# Designing a minibinder for an ATP-binding cassette domain

The target is a bacterial ATP-binding cassette domain-containing protein.

Target sequence: MSFLELKSLTKNFGGLCAVDGFSLDIAKGSVNALVGPNGCGKSTLFNLITGTIRPDSGEVLFAGVNITGRPPHEIARLGIGRKFQVPAIFDELTVRENLIVASRKQNDRTAQADILAQIHLEDQADTLAGELAHGQKQWLEIGLLLAQAPALILLDEPTAGMTAPETRATAELIHRINRDRGLTVLVIEHDMGFIEHLACPVHVMSKGKILKSGNFSEIRNDADVKALYFGTAEETVDA

Starting binder: GVNYEKLREDSKRERAVLDRVVDMILKGASDEEIDKEIRKEFKDDEESYKRVKRIVKFLKKNGLKVYYFLLQ

The two are predicted to dock like this:
Amino acid sequence: MSFLELKSLTKNFGGLCAVDGFSLDIAKGSVNALVGPNGCGKSTLFNLITGTIRPDSGEVLFAGVNITGRPPHEIARLGIGRKFQVPAIFDELTVRENLIVASRKQNDRTAQADILAQIHLEDQADTLAGELAHGQKQWLEIGLLLAQAPALILLDEPTAGMTAPETRATAELIHRINRDRGLTVLVIEHDMGFIEHLACPVHVMSKGKILKSGNFSEIRNDADVKALYFGTAEETVDA
Amino acid sequence: GVNYEKLREDSKRERAVLDRVVDMILKGASDEEIDKEIRKEFKDDEESYKRVKRIVKFLKKNGLKVYYFLLQ
């Protein structure tokens, strides 16, 4: 059953076709990765989903509801969370205080402890958020999204600037929240180690379109994908 | 590490007081009235008192719009 449906989305910017008849279906409770070269349309696609921009044509359906072109605040209320719609973190507050502010549930505060464990920050609960390492700040940003009890989260390069251990821990975090909460996750990334460890369907975007979809092994070994990212031996000029 | 049961109980009480204090701020309560309300709940719990006061100070500095936007 499709939970998020992107139907023939097209978006042009002054003659540049950033998203070109793009279609993708995301199942409820799944984890999916969207990859591709810089400028291939990945961020534009997230902006179309969240209502930050309007498509020139095509539709976005979420949980069976057509959300195409709705304002960002309406889309967020339907349960789509993204970093750009939630402030990054509140540097002047501790980790615990950030989660308190972000979570305004009248009847259930026990989720705070579960969130801390899920985002790898249980030992940092009383640390000022501004004093966290970069990777820990990224985890807290995810925690703030979780505090809103979303149905779908969109993560734009959640491992940017991380060490290899932190990248691995982030993949584990995503799997944990997916399993424990039934949370649907769509991730934009470039880090192949992270994508490999995430072990989910991978969708390669090129020139505003899906080039290939498959598991990590299939994508890594695909000749067209290799040509897109690394060049083939026939096209590679090693100097 | 973390005492999860204490964390859950503290967070629950702290959030309840925060919600009341934000409502008091909107109704024009003085800083003294706000501090008294926070202290009343946490008279023997200095750490919870400090946390709620820090959040309130942050929200007043940065505007309650941020609080309502995040918590809608």

All structures and binding effects here are computed predictions, not experimental measurements.

## Helix 1 and the binder's loops

Does Asp10Ser/Leu18Ala/Tyr67Phe reduce the binder's affinity? Leu18 grazes the target's Ile100, while Asp10 and Tyr67 have no steady contact.

Prediction: Yes, affinity seems to decrease sharply. No reliable pose emerges, and the few original contacts do not explain why. The starting binder remains the parent sequence, the best so far and the basis for the next design.

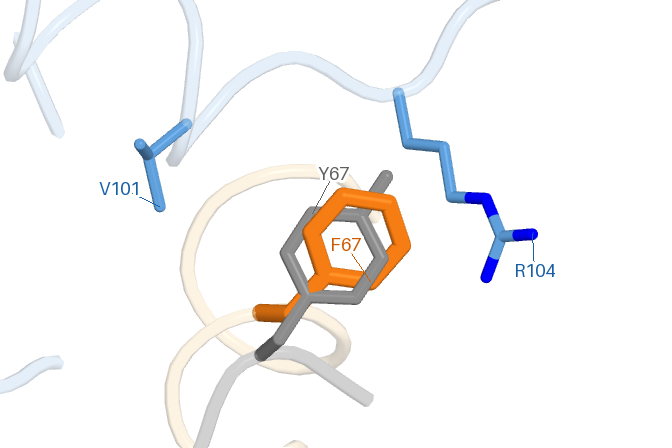
Tyr67Phe overlaid on the parent's pose near target Val101 and Arg104, with the old side chain gray, the new one orange and target residues blue. Throughout, dashed lines are the polar contacts of just the one model drawn; the description keeps to bonds found in a majority of the models.

Is binding gained or reduced with Val2Ile/Tyr4Leu/Tyr68Trp? Val2 rests on the target's Glu122 and Tyr4 on its Ala113; Tyr68 has no lasting partner.

Prediction: Gained, and this becomes the parent sequence. Leu4 keeps the Ala113 contact, Ile2 brushes target Arg96, Glu122 and Ala125, and Trp68 stays unengaged. Binder Leu7 picks up target Gln112, so helix 1 may sit better, though no single substitution can be credited.

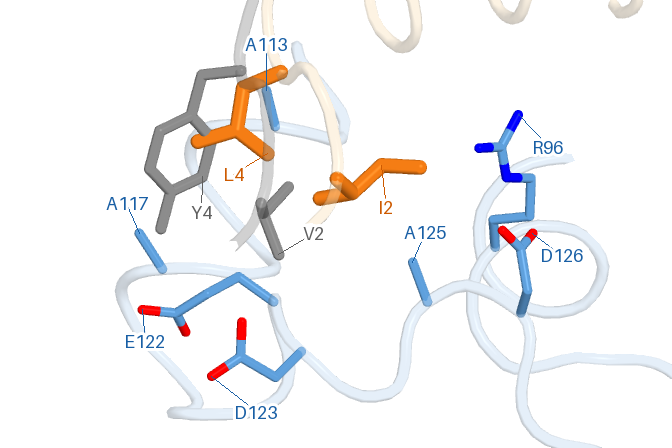
Tyr4Leu and Val2Ile near target Arg96, Ala113, Glu122 and Ala125.

Say we engineer in Ser11Thr/Val66Lys, where Ser11 touches the target's Gln112 and Val66 its Phe90. Gain, loss, or no real change?

Prediction: Gain, and both substitutions join the parent sequence. Thr11 hydrogen-bonds to Gln112 and reaches target Ile100, while Lys66 leaves Phe90. Threonine's pairing of a hydroxyl with a methyl plausibly suits this partly polar, partly greasy spot.

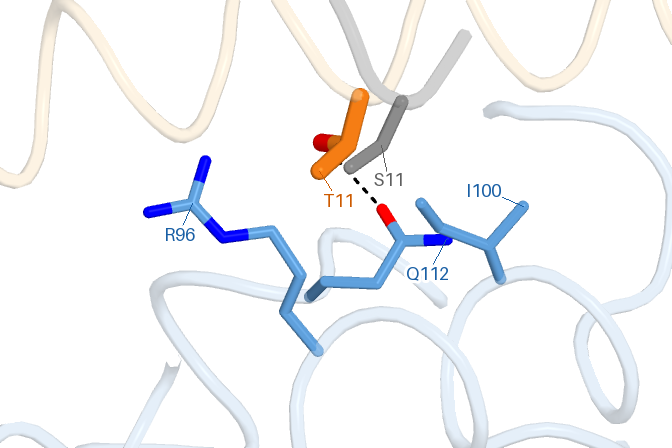
Ser11Thr beside target Arg96, Ile100 and Gln112.

## Helix 3 and the surrounding contacts

Does Lys12Leu/Arg51Met reduce affinity? Lys12 has no steady contact. Arg51 lies against the target's Glu97 and Arg96, despite sharing the latter's positive charge.

Prediction: Yes, affinity seems to fall steeply. Met51 keeps both contacts and adds target Ile100, and Leu12 skims target Asp108. Any relief from charge repulsion may be outweighed by losing a positive charge beside Glu97, which binder Arg54 also stops packing against.

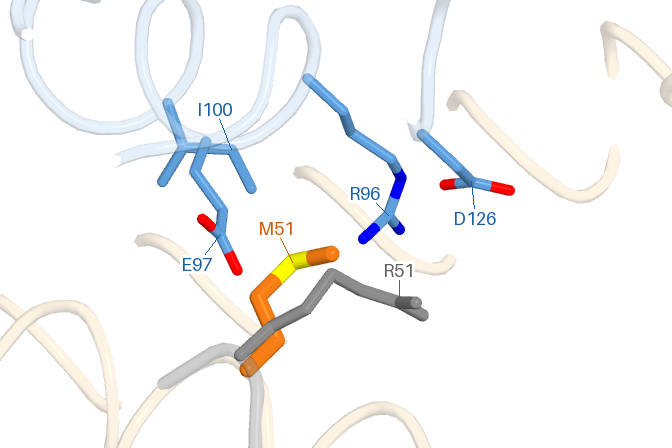
Arg51Met among target Arg96, Glu97, Ile100 and Asp126.

Is binding gained or reduced with Leu59Phe/Leu71Phe? Leu59 grazes the target's Val101. Leu71 nestles against target Phe90 and Val101, and its backbone hydrogen-bonds to Gln148.

Prediction: Reduced. Phe59 presses more firmly on Val101, but Phe71 holds none of leucine's contacts, and binder Thr11 loses its hydrogen bond. The rigid ring may not fit where Leu71 sits.

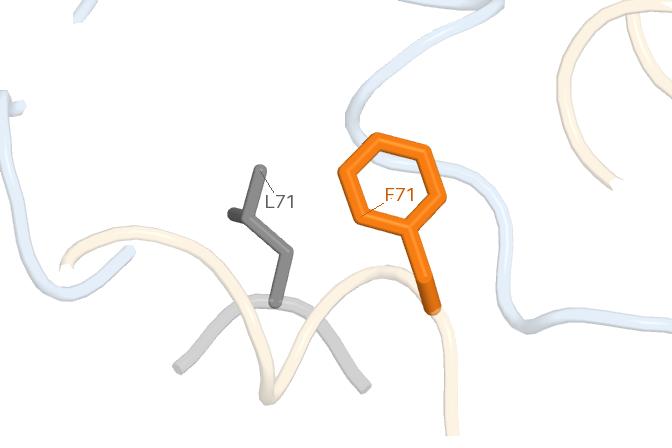
Leu71Phe, with the parent overlaid on the new pose and no target residue near enough to draw.

Suppose we introduce Leu7Met/Phe58Tyr. Leu7 meets the target's Arg96, Ala113 and Leu116, and Phe58 covers its Phe90, Glu92 and Leu93. Gain, loss, or no real change?

Prediction: A large loss. Met7 gives up only Ala113, and Tyr58 keeps all three partners. Partly burying a new hydroxyl could be costly, but these modest contact changes leave the drop unexplained.

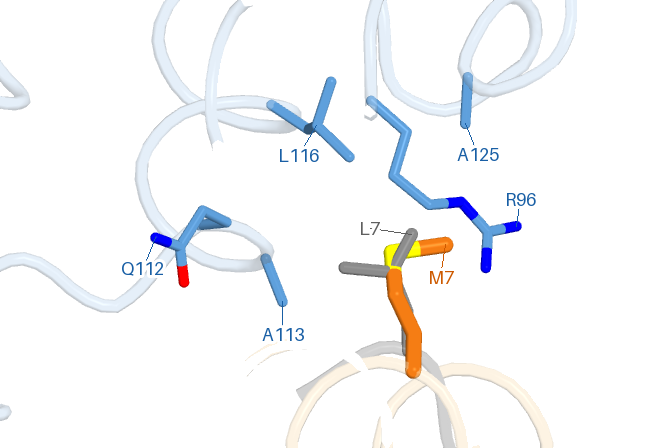
Leu7Met near target Arg96, Ala113 and Leu116.

Does Thr11Phe/Arg51His/Phe58Leu reduce affinity? On the target, Thr11 touches Ile100 and hydrogen-bonds to Gln112, Arg51 lies along Arg96 and Glu97, and Phe58 covers Phe90, Glu92 and Leu93.

Prediction: Yes, affinity seems to decrease greatly. Phe11 adds Arg96 but cannot make the hydrogen bond, His51 hydrogen-bonds to both its neighbours, and Leu58 retains the same partners. Crowding at 11, less charge at 51 or a smaller surface at 58 could each contribute.

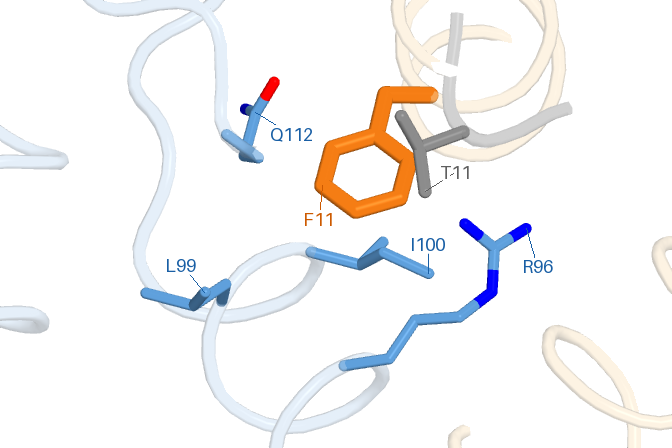
Thr11Phe beside target Arg96, Leu99, Ile100 and Gln112.

## Helix 1 and the target's Ser103 to Arg109 stretch

Is binding gained or reduced with Arg15Met/Gln72Met? Arg15 leans on the target's Ile100 and hydrogen-bonds to the backbone of Ile100 and Ser103. The backbone of Gln72 bonds to target Arg104.

Prediction: Reduced. Met15 moves onto target Ser103, Arg104 and Arg109, and the backbone bond of Met72 goes to target Lys105. Arginine's hydrogen bonds and that of binder Thr11 disappear, and the new packing may not compensate in this design.

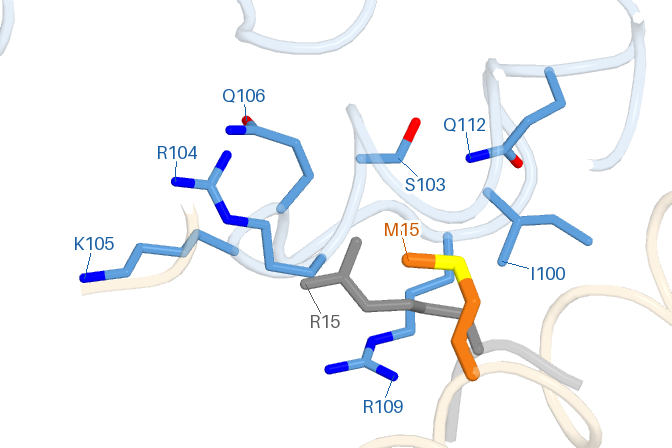
Arg15Met near target Ile100, Ser103, Arg104 and Arg109.

Say we try Lys12His/Asp19Tyr. Lys12 has no steady partner, and Asp19 just reaches the target's Lys105. Gain, loss, or no real change?

Prediction: A large loss. Tyr19 lies on Lys105 and hydrogen-bonds to the target backbone there and at Ser103, while His12 brushes target Asp108. Binder Arg15 trades its backbone bonds for one to target Arg104. Removing an acid from beside this basic loop may cost more than the ring provides.

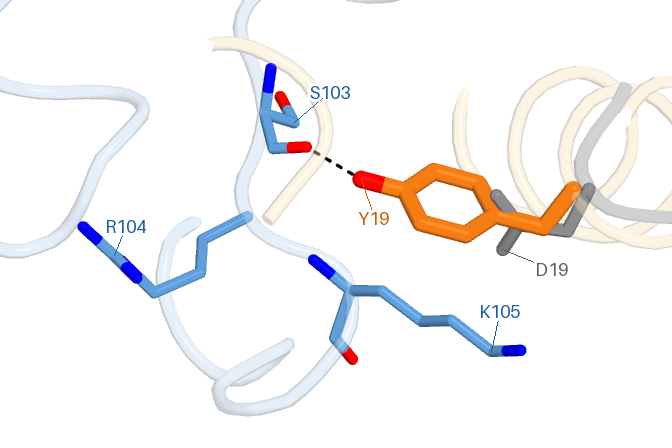
Asp19Tyr against target Ser103, Arg104 and Lys105.

Does Leu4Ser/Phe69Leu reduce affinity? Leu4 sits on the target's Ala113, and Phe69 makes no consistent contact.

Prediction: Yes, affinity seems to decrease. Ser4 hardly reaches Ala113, Leu69 stays unengaged, and binder Ile2 slips off target Glu122. Serine is probably too small and polar to replace leucine's packing.

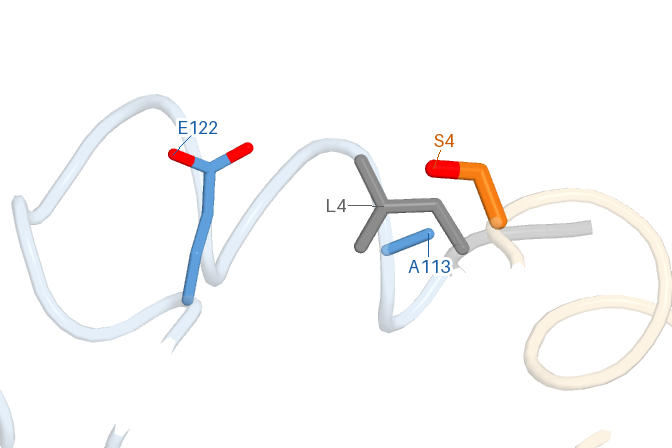
Leu4Ser near target Ala113 and Glu122.

Is binding gained or reduced with Asp10Ser/Arg15Ile/Leu59Phe? Asp10 and Leu59 lightly touch the target's Arg96 and Val101, respectively, and Arg15 bonds to its backbone at Ile100 and Ser103.

Prediction: Greatly reduced. Ile15 contacts target Ile100, Ser103 and Gln112, Phe59 settles on Val101, and Ser10 has no steady partner. Binder Thr11 loses Ile100 and its hydrogen bond. Asp10Ser and Leu59Phe have each appeared in another weaker design, so position 15 need not be the cause.

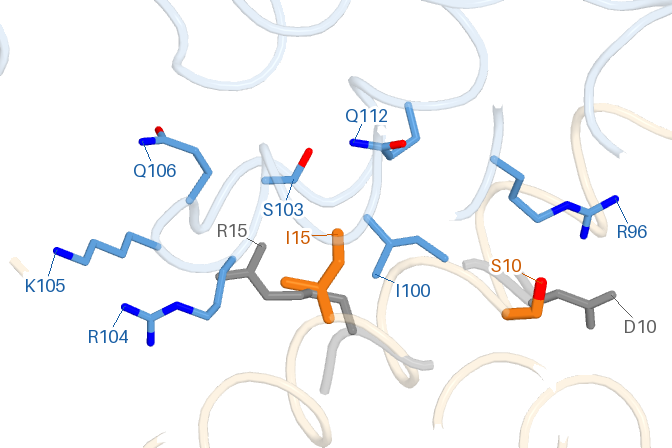
Arg15Ile and Asp10Ser near target Arg96, Ile100, Ser103 and Gln112.

## Around the target's Arg96 and Ala113

Say we engineer in Leu7Arg/Arg51Lys. Leu7 fits among the target's Arg96, Ala113 and Leu116, and Arg51 borders its Arg96 and Glu97. Gain, loss, or no real change?

Prediction: A large loss, with no dependable pose. Arg7 would put a positive charge beside Arg96 and the greasy Leu116, a likely mismatch. Lys51 preserves the charge but may not reproduce arginine's reach.

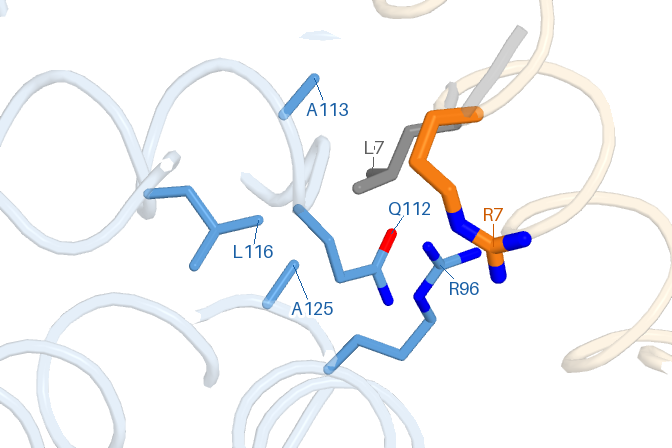
Leu7Arg overlaid on the parent's pose near target Arg96, Ala113 and Leu116.

Does Gly1His/Leu4Ile/Arg8Leu reduce affinity? Gly1 skims the target's Asp123. Leu4 and Arg8 both touch target Ala113, and Arg8 forms a salt bridge with Asp114.

Prediction: Yes, affinity seems to drop sharply. His1 still only skims Asp123, Ile4 loosens on Ala113, and Leu8 merely grazes target Gln112. Losing the salt bridge and the packing around Ala113 probably weakens this end of helix 1.

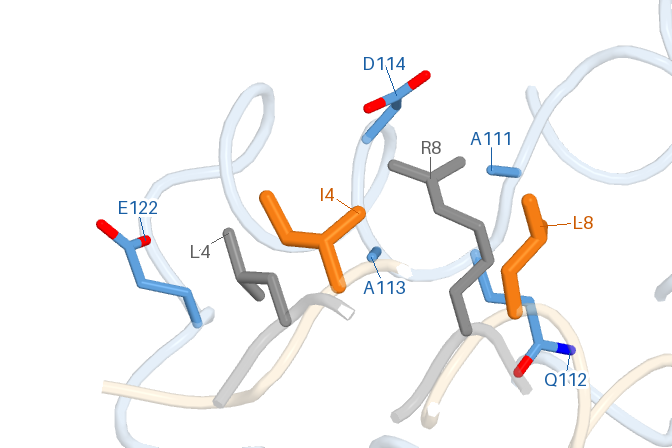
Arg8Leu and Leu4Ile near target Gln112, Ala113 and Asp114.

Is binding gained or reduced with Leu7Tyr/Arg15Met? Leu7 contacts the target's Arg96, Ala113 and Leu116, while Arg15 rests on its Ile100 and bonds to the backbone there and at Ser103.

Prediction: Gained, making this the parent sequence. The pose shifts. Tyr7 lies against Arg96 and Leu116, and Met15 spreads over target Ile100, Ser103, Arg109 and Gln112. Binder Thr11 leaves Ile100 and Gln112 for Ala113, Lys12 meets Arg109, and Asp19 forms a salt bridge with target Arg104. Since Arg15Met fares worse alongside Gln72Met, any benefit from it seems to depend on context, perhaps a repositioning by Tyr7.

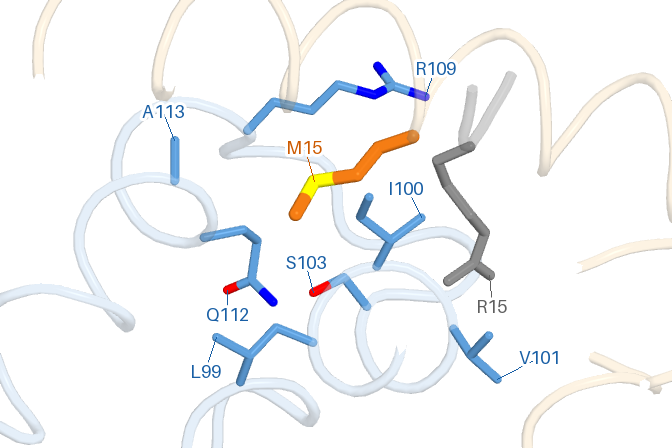
Arg15Met among target Ile100, Ser103, Arg109 and Gln112.

## Around the target's Val101 and Arg104

Suppose we make Asp23Lys/Phe69Ile. Asp23 forms salt bridges with the target's Arg104 and Lys105, and Phe69 now rests on its Val101. Gain, loss, or no real change?

Prediction: Loss. Lys23 places its positive charge against Lys105, Ile69 loses Val101, and binder Asp19 and Val22 give up their salt bridge and packing, respectively, with Arg104. The charge reversal probably unsettles the grip on this basic loop.

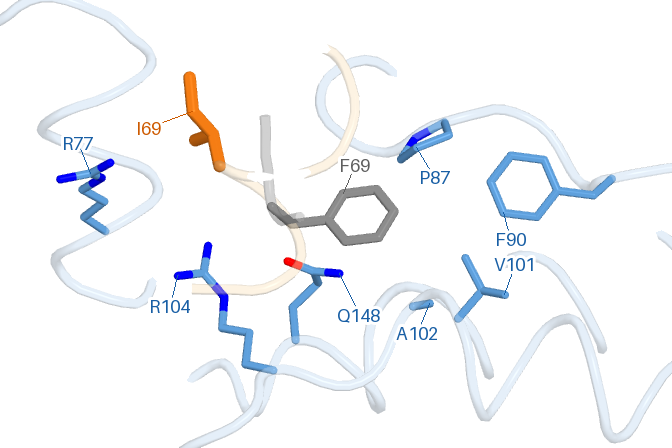
Phe69Ile near target Phe90, Val101 and Arg104.

## What the target wants from a binder

The best design carries Val2Ile/Tyr4Leu/Leu7Tyr/Ser11Thr/Arg15Met/Val66Lys/Tyr68Trp. It is predicted to bind far better than the starting binder, with a confidently modelled interface.

Final binder: GINLEKYREDTKREMAVLDRVVDMILKGASDEEIDKEIRKEFKDDEESYKRVKRIVKFLKKNGLKKYWFLLQ

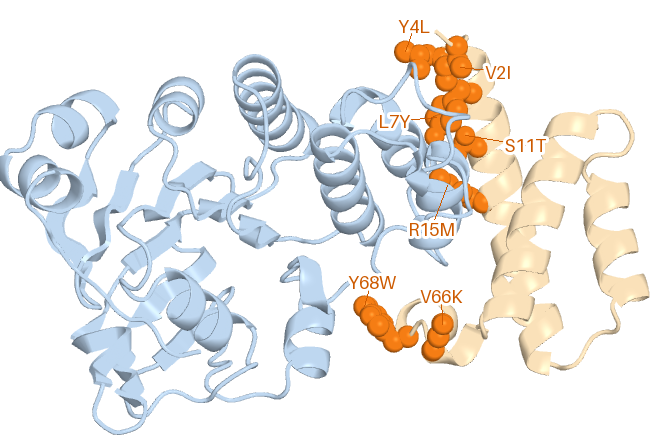
The final complex, with the target pale blue, the binder pale orange and side chains that differ from the start as orange spheres.

The predictions favor nonpolar packing flanked by complementary charges. On helix 1, they favor the pairing of Tyr7, against target Arg96 and Leu116, with flexible Met15 over Ile100, and a compact Thr11 between them. Binder Leu18, Ile55 and Phe69 cover target Val101, while Phe58 and Tyr67 meet target Phe90.

Around this core, the favored binder places Arg8 opposite target Asp114, Arg51 by Asp126, and Arg54 opposite Glu97. Its acidic Asp19 and Asp23 face the target's basic loop at Arg104 and Lys105.

The predictions discourage a positive charge at binder position 7 or 23, a bulky ring at 11, and removing the charge at 8 or 19. Every design replacing Asp10, Lys12, Arg51, Phe58, Leu59 or Phe69 also fares worse, as do those swapping Leu4 for serine or isoleucine. Because substitutions always come in groups, these preferences remain inferences, and extra contacts alone do not ensure better predicted binding.